Side-chain edits at the interface between a nanobody and a DUF1488 protein

A surface that mixes carboxylates, exposed backbone and nonpolar helical side chains poses a double problem: a binder must cover the nonpolar groups while replacing the hydrogen bonds that the polar ones made with water. The site studied here, on a DUF1488 domain-containing protein from the Sinorhizobium/Ensifer group, was such a surface, and the binder was a nanobody (VHH). All structures and outcomes described here were predicted by a model, and none was measured.

Target sequence: MTKKLDWIVSAAVRYHGVTFSVPRPGRHDEILRPLYQLNAAAAVNGEEGFLTRTGHFLDRREAKRLAVEAGQFRKSARPETDELYTEDLW

Starting nanobody: QVQLQESGGGLVQPGGSLRLSCAASGDISRIKSWGWYRQAPGHQRELVAVKRSSGFEIYTESVKGRFTISRDNARKMVYLQMNSLKPEDTAVYYCNALPYYYSGANPDSYGYWGQGTQVTVSS

Predicted starting complex, target first:
Amino acid sequence: MTKKLDWIVSAAVRYHGVTFSVPRPGRHDEILRPLYQLNAAAAVNGEEGFLTRTGHFLDRREAKRLAVEAGQFRKSARPETDELYTEDLW
Amino acid sequence: QVQLQESGGGLVQPGGSLRLSCAASGDISRIKSWGWYRQAPGHQRELVAVKRSSGFEIYTESVKGRFTISRDNARKMVYLQMNSLKPEDTAVYYCNALPYYYSGANPDSYGYWGQGTQVTVSS
């Protein structure tokens, strides 16, 4: 039986249950810049994370675990931590 | 669990420069953004600058091009470089750190605040 795999497809910001995203190879600033003009509170306070192929929002720690499991994590110039950044993906 | 201590405030002439420092202690691994706010007598505390974990920077309009927020994560420091200072910049400046939040709950949770450092710009 083939399990359905999940993986990271977008950078995302979540605020009060609403998720804003840009697909790879987009980064969080591409969300936050226009968001600041529309809703400054969301840009200041919104939760930075990622969206998966199946539509789940993951925070940076959850996303790191998934990216490693899915083979998406790549070594970057950034020091390795338990949090995922877009530099670690694309 | 995070404690913040500001320094670098003082008296400066108009057109001068000042660099504020904010030393963090404790576990900063869950902080999602760092910021500087200010409050002048008789006014509400207002945003000056915020730096998100993604590196995105937000500045209030009156300080754009004059102030720069920066971080040194290894030293647990946040800075505010303040150039071309004006009397209108006179205020108590506060460092702020917003904790990371796993549950996806409302990000309006209160962050950690420093005690403030006075900046006075006068001739």
């Amino acid at each position: 039986m083939t399990k359905k795999l999940d993986w990271i497809v977008s950078a995302a910001v979540r605020y009060h249950g609403v998720t804003f995203s840009v697909p790879r190879p987009g980064r969080h600033d591409e969300i936050l810049r226009p968001l600041y003009q529309l809703n400054a509170a969301a840009a200041v306070n919104g939760e930075e994370g990622f969206l998966t192929r199946t539509g789940h929002f993951l925070d940076r720690r959850e996303a790191k675990r998934l990216a490693v499991e899915a083979g998406q994590f790549r070594k970057s110039a950034r020091p390795e931590t338990d949090e995922l950044y877009t530099e670690d993906l694309w | 669990q995070v404690q913040l201590q500001e320094s670098g405030g003082g008296l400066v002439q108009p057109g001068g420069s000042l660099r504020l420092s904010c030393a963090a202690s404790g576990d900063i691994s869950r902080i999602k953004s760092w910021g500087w706010y200010r409050q002048a007598p008789g006014h509400q505390r207002e945003l000056v600058a915020v730096k998100r974990s993604s590196g995105f920077e937000i500045y209030t309009e009156s300080v754009k091009g004059r102030f720069t927020i920066s971080r040194d994560n290894a030293r647990k420091m946040v800075y505010l470089q303040m150039n071309s200072l004006k009397p209108e910049d006179t205020a108590v400046y506060y460092c702020n750190a917003l904790p990371y939040y796993y549950s996806g709950a409302n990000p309006d949770s209160y962050g950690y605040w420093g005690q403030g450092t006075q900046v006075t710009v006068s001739s």

Numbering is sequential along each chain and follows no antibody scheme. Target residues are marked as such, and all others belong to the nanobody. In the starting design, CDR2 lay against target E48 and the helical residues nearby, while CDR1 and CDR3 reached target H16, N45 and D59 to R61. Each step was made on the running best, initially the starting design, and compared with it.

1. S53R/F56W enlarged two CDR2 side chains. S53 had hydrogen-bonded to target E48, and F56 had rested against target D29, L32 and R33. The calculation strongly disfavored the pair. No reliable pose emerged; crowding at either position was plausible, but the two effects could not be separated.

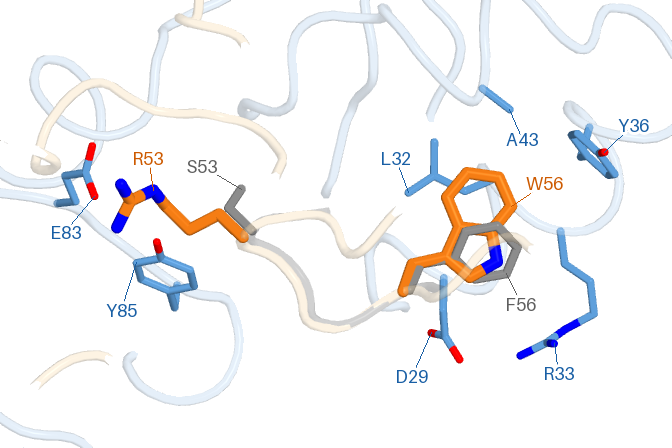
S53R/F56W laid onto the earlier pose, with old side chains gray, new ones orange and target residues, including D29, L32, R33 and Y85, blue. The close-ups each come from a single predicted structure, whose polar contacts are dashed; the text counts only contacts that most of the models share.

2. Y101F removed the hydroxyl from a CDR3 tyrosine that only grazed target E47. The calculation was indifferent, and the starting design was retained. F101 had no persistent target contact, Y100 lost its hydrogen bond to the backbone of target R60, and Y102 no longer lay against target D59. These interactions apparently counted for little.

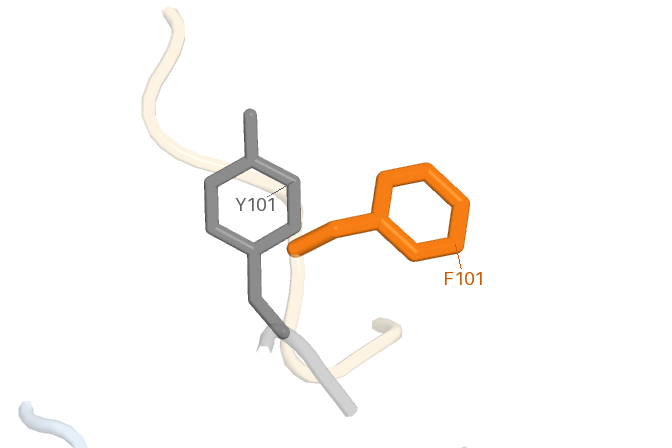
Y101F, with no target residue near enough to be drawn.

3. K32R exchanged one cation for another in CDR1, where the lysine had hydrogen-bonded to the backbone of target N45. The edit was favored by the calculation and entered the running best. R32 kept that bond and also lay against target E47, although Y100 lost its contacts with target D59 and its bond to the backbone of target R60. The longer side chain and flat guanidinium group probably suited a stretch offering both backbone oxygens and an acidic neighbor.

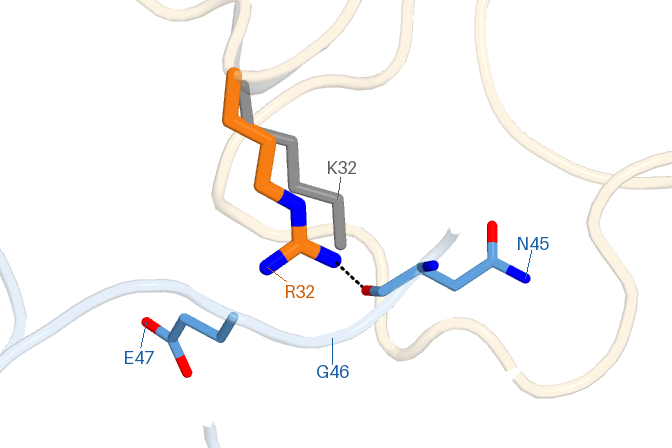
K32R beside target N45, G46 and E47.

4. S54F placed an aromatic ring in CDR2, where the serine had touched target H28 and hydrogen-bonded to target E48 through both backbone and side chain. It was strongly disfavored. The nanobody could not be placed with confidence, presumably because phenylalanine lacked the hydroxyl and needed far more room beside the carboxylate.

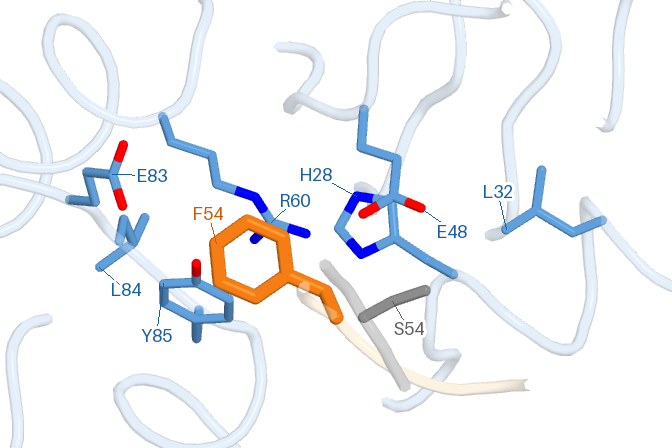
S54F laid onto the earlier pose, among target H28, L32, E48, R60 and Y85.

5. Y100R introduced a positive charge into CDR3. In the running best, Y100 lay against target R60 and E83 and hydrogen-bonded to the latter. The calculation disfavored the change. R100 formed a salt bridge with target E83 but lost the tyrosine's packing, suggesting that an ion pair was poor compensation for the ring, particularly near the positive target R60.

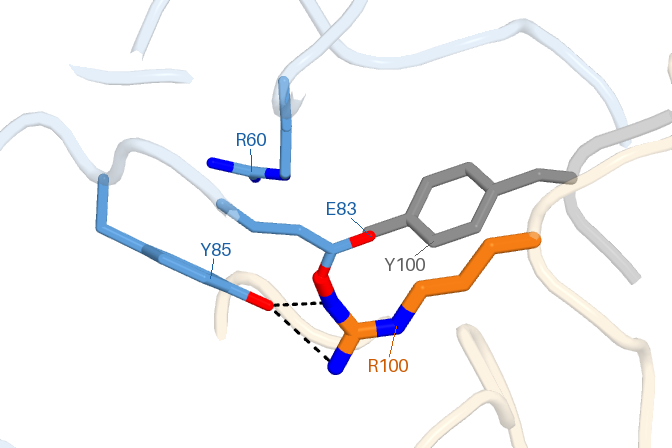
Y100R with target R60, E83 and Y85.

6. Y100W put a larger aromatic group in place of the same tyrosine, again starting from its contacts with target R60 and E83. It was neither favored nor disfavored, so tyrosine stayed. W100 rested on target E47 instead. Together with step 5, this suggested that aromatic packing mattered more here than a polar bond to target E83.

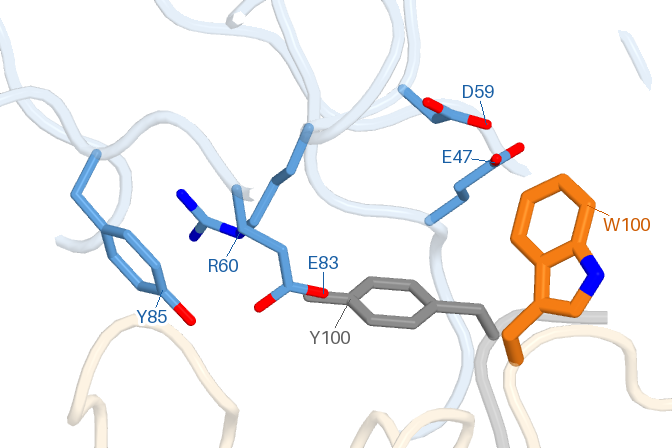
Y100W with target E47, D59, R60, E83 and Y85.

7. R30W/S54R removed a CDR1 arginine close to the like-charged target R61 and replaced the CDR2 serine bonded to target E48. The calculation strongly disfavored the combination and gave no dependable pose. Although arginine could in principle pair with glutamate, its bulk at position 54 was a likely problem in view of step 4. A contribution from R30W could not be excluded.

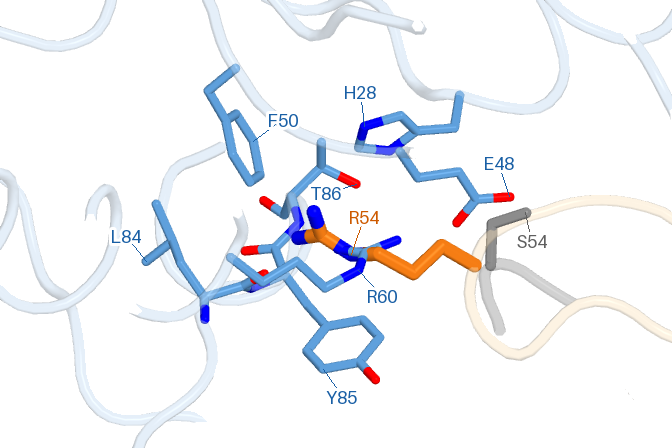
S54R laid onto the earlier pose, near target H28, E48, R60 and Y85.

8. L98F/P107S altered two CDR3 residues that both rested on target N45. This variant was disfavored. F98 maintained its contact and V50 gained one with target V44, but S107 made no lasting contact. Loss of the proline's packing and rigidity may have been responsible, as may the extra bulk at position 98.

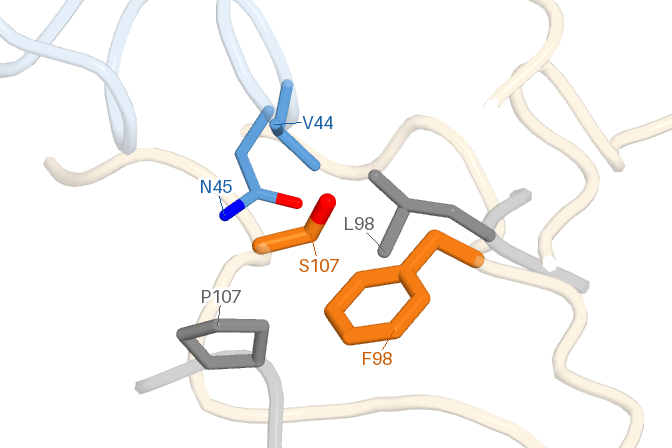
L98F/P107S with target V44 and N45.

9. S54G/Y100F removed two hydroxyls, that of S54 bonded to target E48 and that of Y100 bonded to target E83. The result was strongly disfavored by the calculation, with no trustworthy placement of the nanobody. Since neither residue had grown, lost hydrogen bonding or a looser CDR2 was a likelier cause than crowding. Earlier steps pointed toward position 54, although this one did not isolate it.

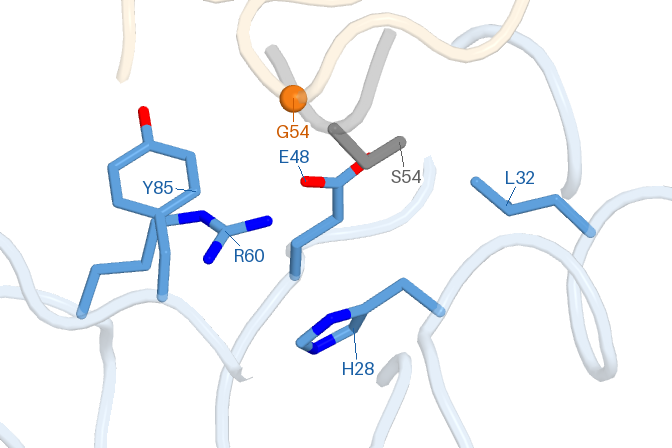
S54G with target H28, L32, E48, R60 and Y85.

10. R52K/F56M changed two CDR2 residues. R52 had formed a salt bridge with target E48, hydrogen-bonded to the backbone of target A43, V44 and G46, and lain against target L32 and V44; F56 had covered target D29, L32 and R33. The calculation strongly disfavored the pair, and the pose was left uncertain. Lysine retained the charge but probably could not span the same acceptors, while methionine lacked the flat ring. Either loss might have sufficed.

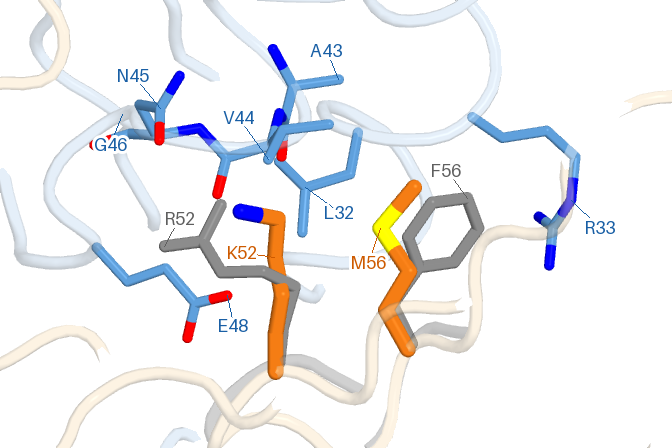
R52K/F56M laid onto the earlier pose, with target L32, R33, A43 to G46 and E48.

11. G104L added a branched side chain to CDR3 at a glycine that only brushed target Y15 and H16. It was strongly disfavored, and no credible pose was obtained. The glycine's sparse contacts did not explain so large an effect. The loop may have needed a backbone conformation suited to glycine, or lacked room for leucine.

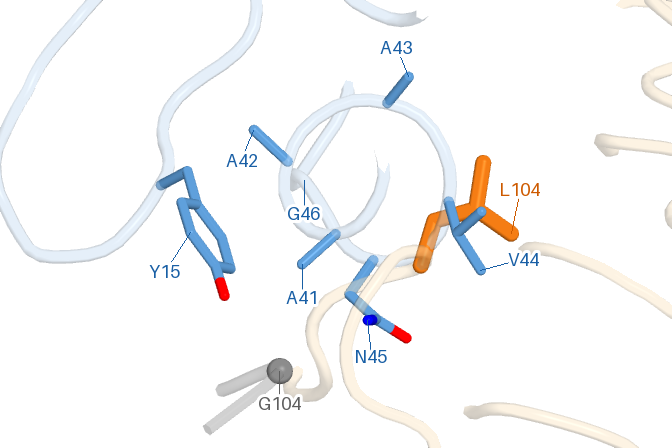
G104L laid onto the earlier pose, near target Y15 and A41 to G46.

12. S53G deleted a CDR2 side chain that hydrogen-bonded to target E48. The calculation showed no preference, and serine was kept. G53 made only glancing contact with target E48, R60 and Y85, so the hydrogen bond from this position appeared dispensable.

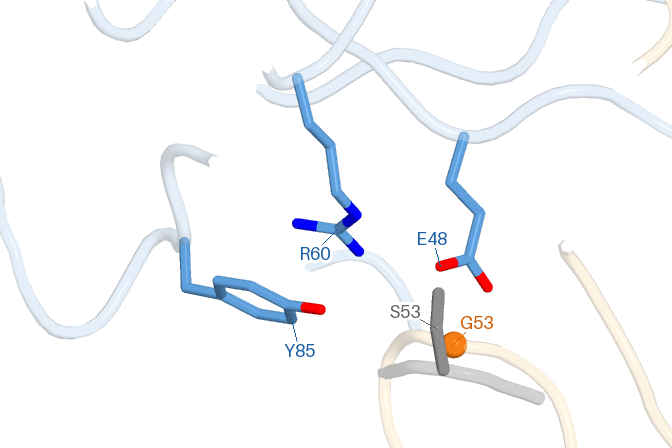
S53G beside target E48, R60 and Y85.

13. A105T introduced a polar, branched residue into CDR3, where alanine had lightly touched target H16. The two designs were about equally favored, leaving the running best unchanged. T105 had no consistent partner on the target, so its added groups probably had little to act on.

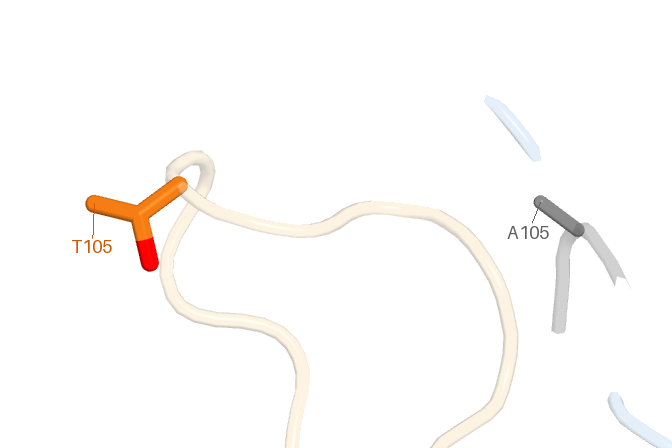
A105T, with the old binder laid onto the new pose and no target residue close enough to be drawn.

14. S53P/G111A replaced the CDR2 serine examined in step 12, still bonded to target E48, and a CDR3 glycine without a stable target contact. The calculation favored the pair, and both edits were carried forward. P53 rested against target E48, R32 gained a hydrogen bond to the backbone of target G46, and A111 remained without a steady partner. Both substitutions restrict backbone motion and may have helped set the loops in shape, but neither could be credited alone.

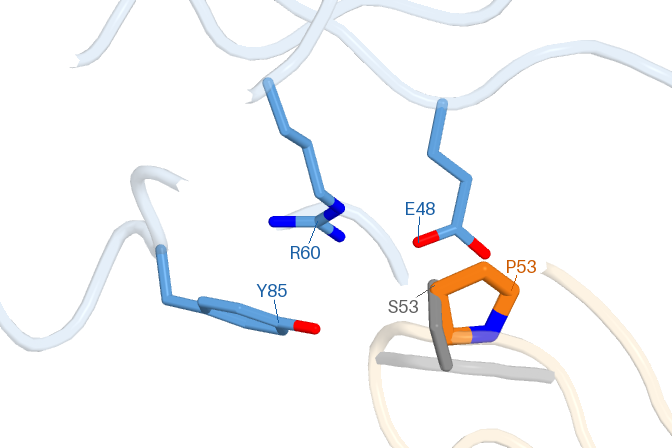
S53P beside target E48, R60 and Y85.

15. R52H put a shorter, largely neutral side chain in place of the CDR2 arginine that linked target E48 with the backbone of target A43, V44 and G46. This edit was strongly disfavored by the calculation. The nanobody adopted a different pose, in which H52 touched target L32 and Y36 and hydrogen-bonded to target Y36 and E48. The salt bridge and backbone bonds were gone, implying that the arginine had helped fix the orientation of the whole binder.

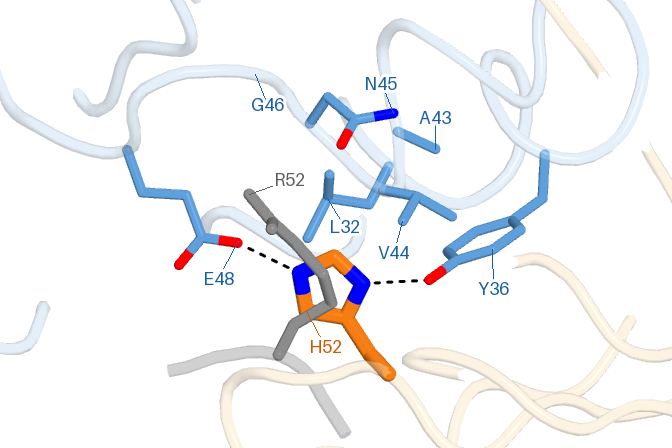
R52H with target L32, Y36, A43 to G46 and E48.

16. R30W, now made alone, removed the CDR1 positive charge near target R61. The calculation disfavored it. W30 scarcely reached target R61, R32 lost its bond to the backbone of target G46, and L98 lost contact with target N45. Any relief of repulsion was apparently outweighed by these disturbances. The penalty was smaller than in step 7, consistent with S54R having added to that one.

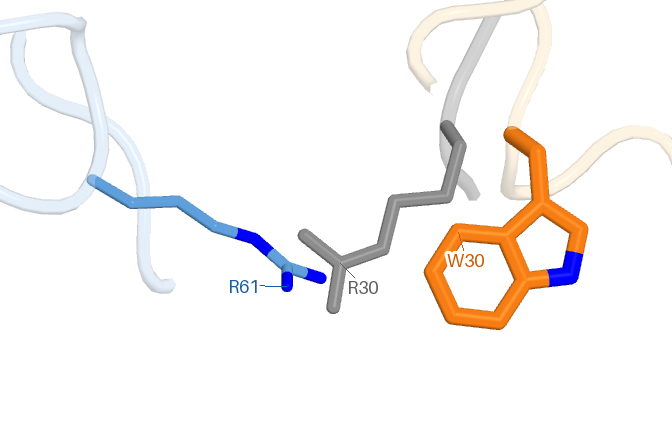
R30W beside target R61.

17. I58V shortened by one carbon a CDR2 side chain that lay against target Y36, A43 and V44. The smaller residue was disfavored. V58 reached only target Y36, and a new contact between V50 and target V44 evidently did not compensate. The full length of isoleucine seemed necessary to cover this nonpolar patch.

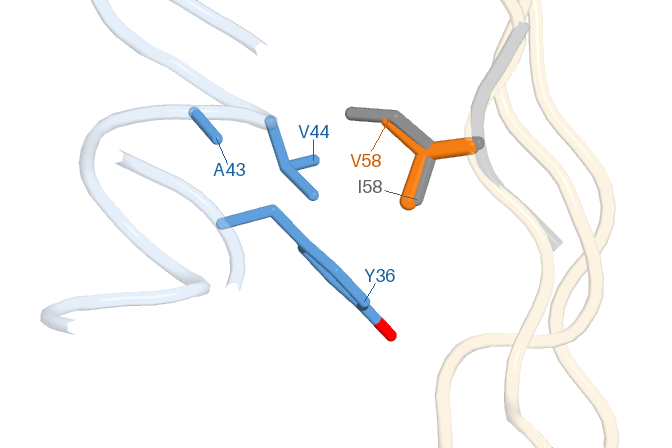
I58V with target Y36, A43 and V44.

18. W34M substituted a slimmer, flexible side chain for a CDR1 tryptophan that had no persistent target contact. The variant was favored by the calculation and became the running best. M34 likewise had no steady partner, but V50 gained contact with target V44 and P53 with target R60, while L98 lost its contact with target N45. Direct contacts did not explain the result; repacking within the nanobody may have adjusted how its loops met the target.

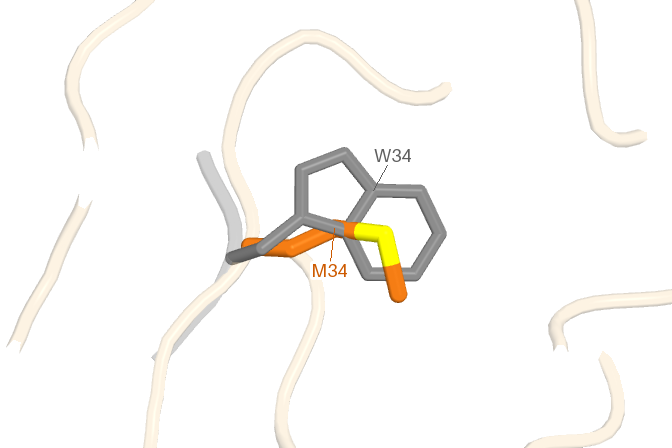
W34M, with no target residue near enough to be drawn.

The best design overall came from step 18 and carried K32R/W34M/S53P/G111A. The calculation strongly favored it over the starting design, and its interface was predicted with confidence.

Final nanobody: QVQLQESGGGLVQPGGSLRLSCAASGDISRIRSMGWYRQAPGHQRELVAVKRPSGFEIYTESVKGRFTISRDNARKMVYLQMNSLKPEDTAVYYCNALPYYYSGANPDSYAYWGQGTQVTVSS

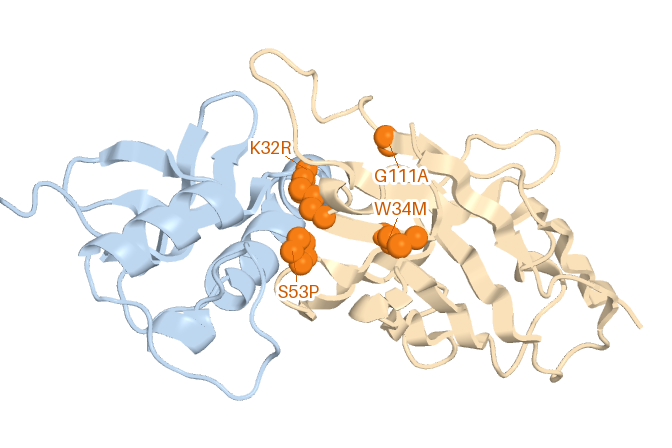
The whole final complex, with the target pale blue, the nanobody pale orange and the side chains that differ from the start as orange spheres.

Taken together, the predictions favored an interface built on CDR2. They called for arginine at position 52, joining target E48 to the backbone of target A43, V44 and G46, and for a small hydrogen-bond donor, serine, at 54. Beside this polar core, F56 covered target D29, L32 and R33, although it was never edited alone, and isoleucine at 58 spanned target Y36, A43 and V44 better than valine. Position 53 needed no hydroxyl and accepted glycine or, together with A111, proline. In CDR1, arginine was preferred at 32, against the backbone of target N45 and G46, and methionine at 34. CDR3 completed the final interface, with an aromatic residue at 100 near target D59, R61 and E83, Y101 at target N45 and E47, and P107 and D108 at target Y15 and H16.

The predictions ran most strongly against variants that replaced R52 or S54, enlarged positions 53 and 56 together, or put leucine at G104. Arginine at 100, tryptophan at 30 and L98F/P107S were also disfavored. Adding a salt bridge or removing a like charge was thus not enough at this site, where the calculation appeared to prefer side chains that fitted the available space and preserved the hydrogen bonds to target E48 and the adjoining backbone.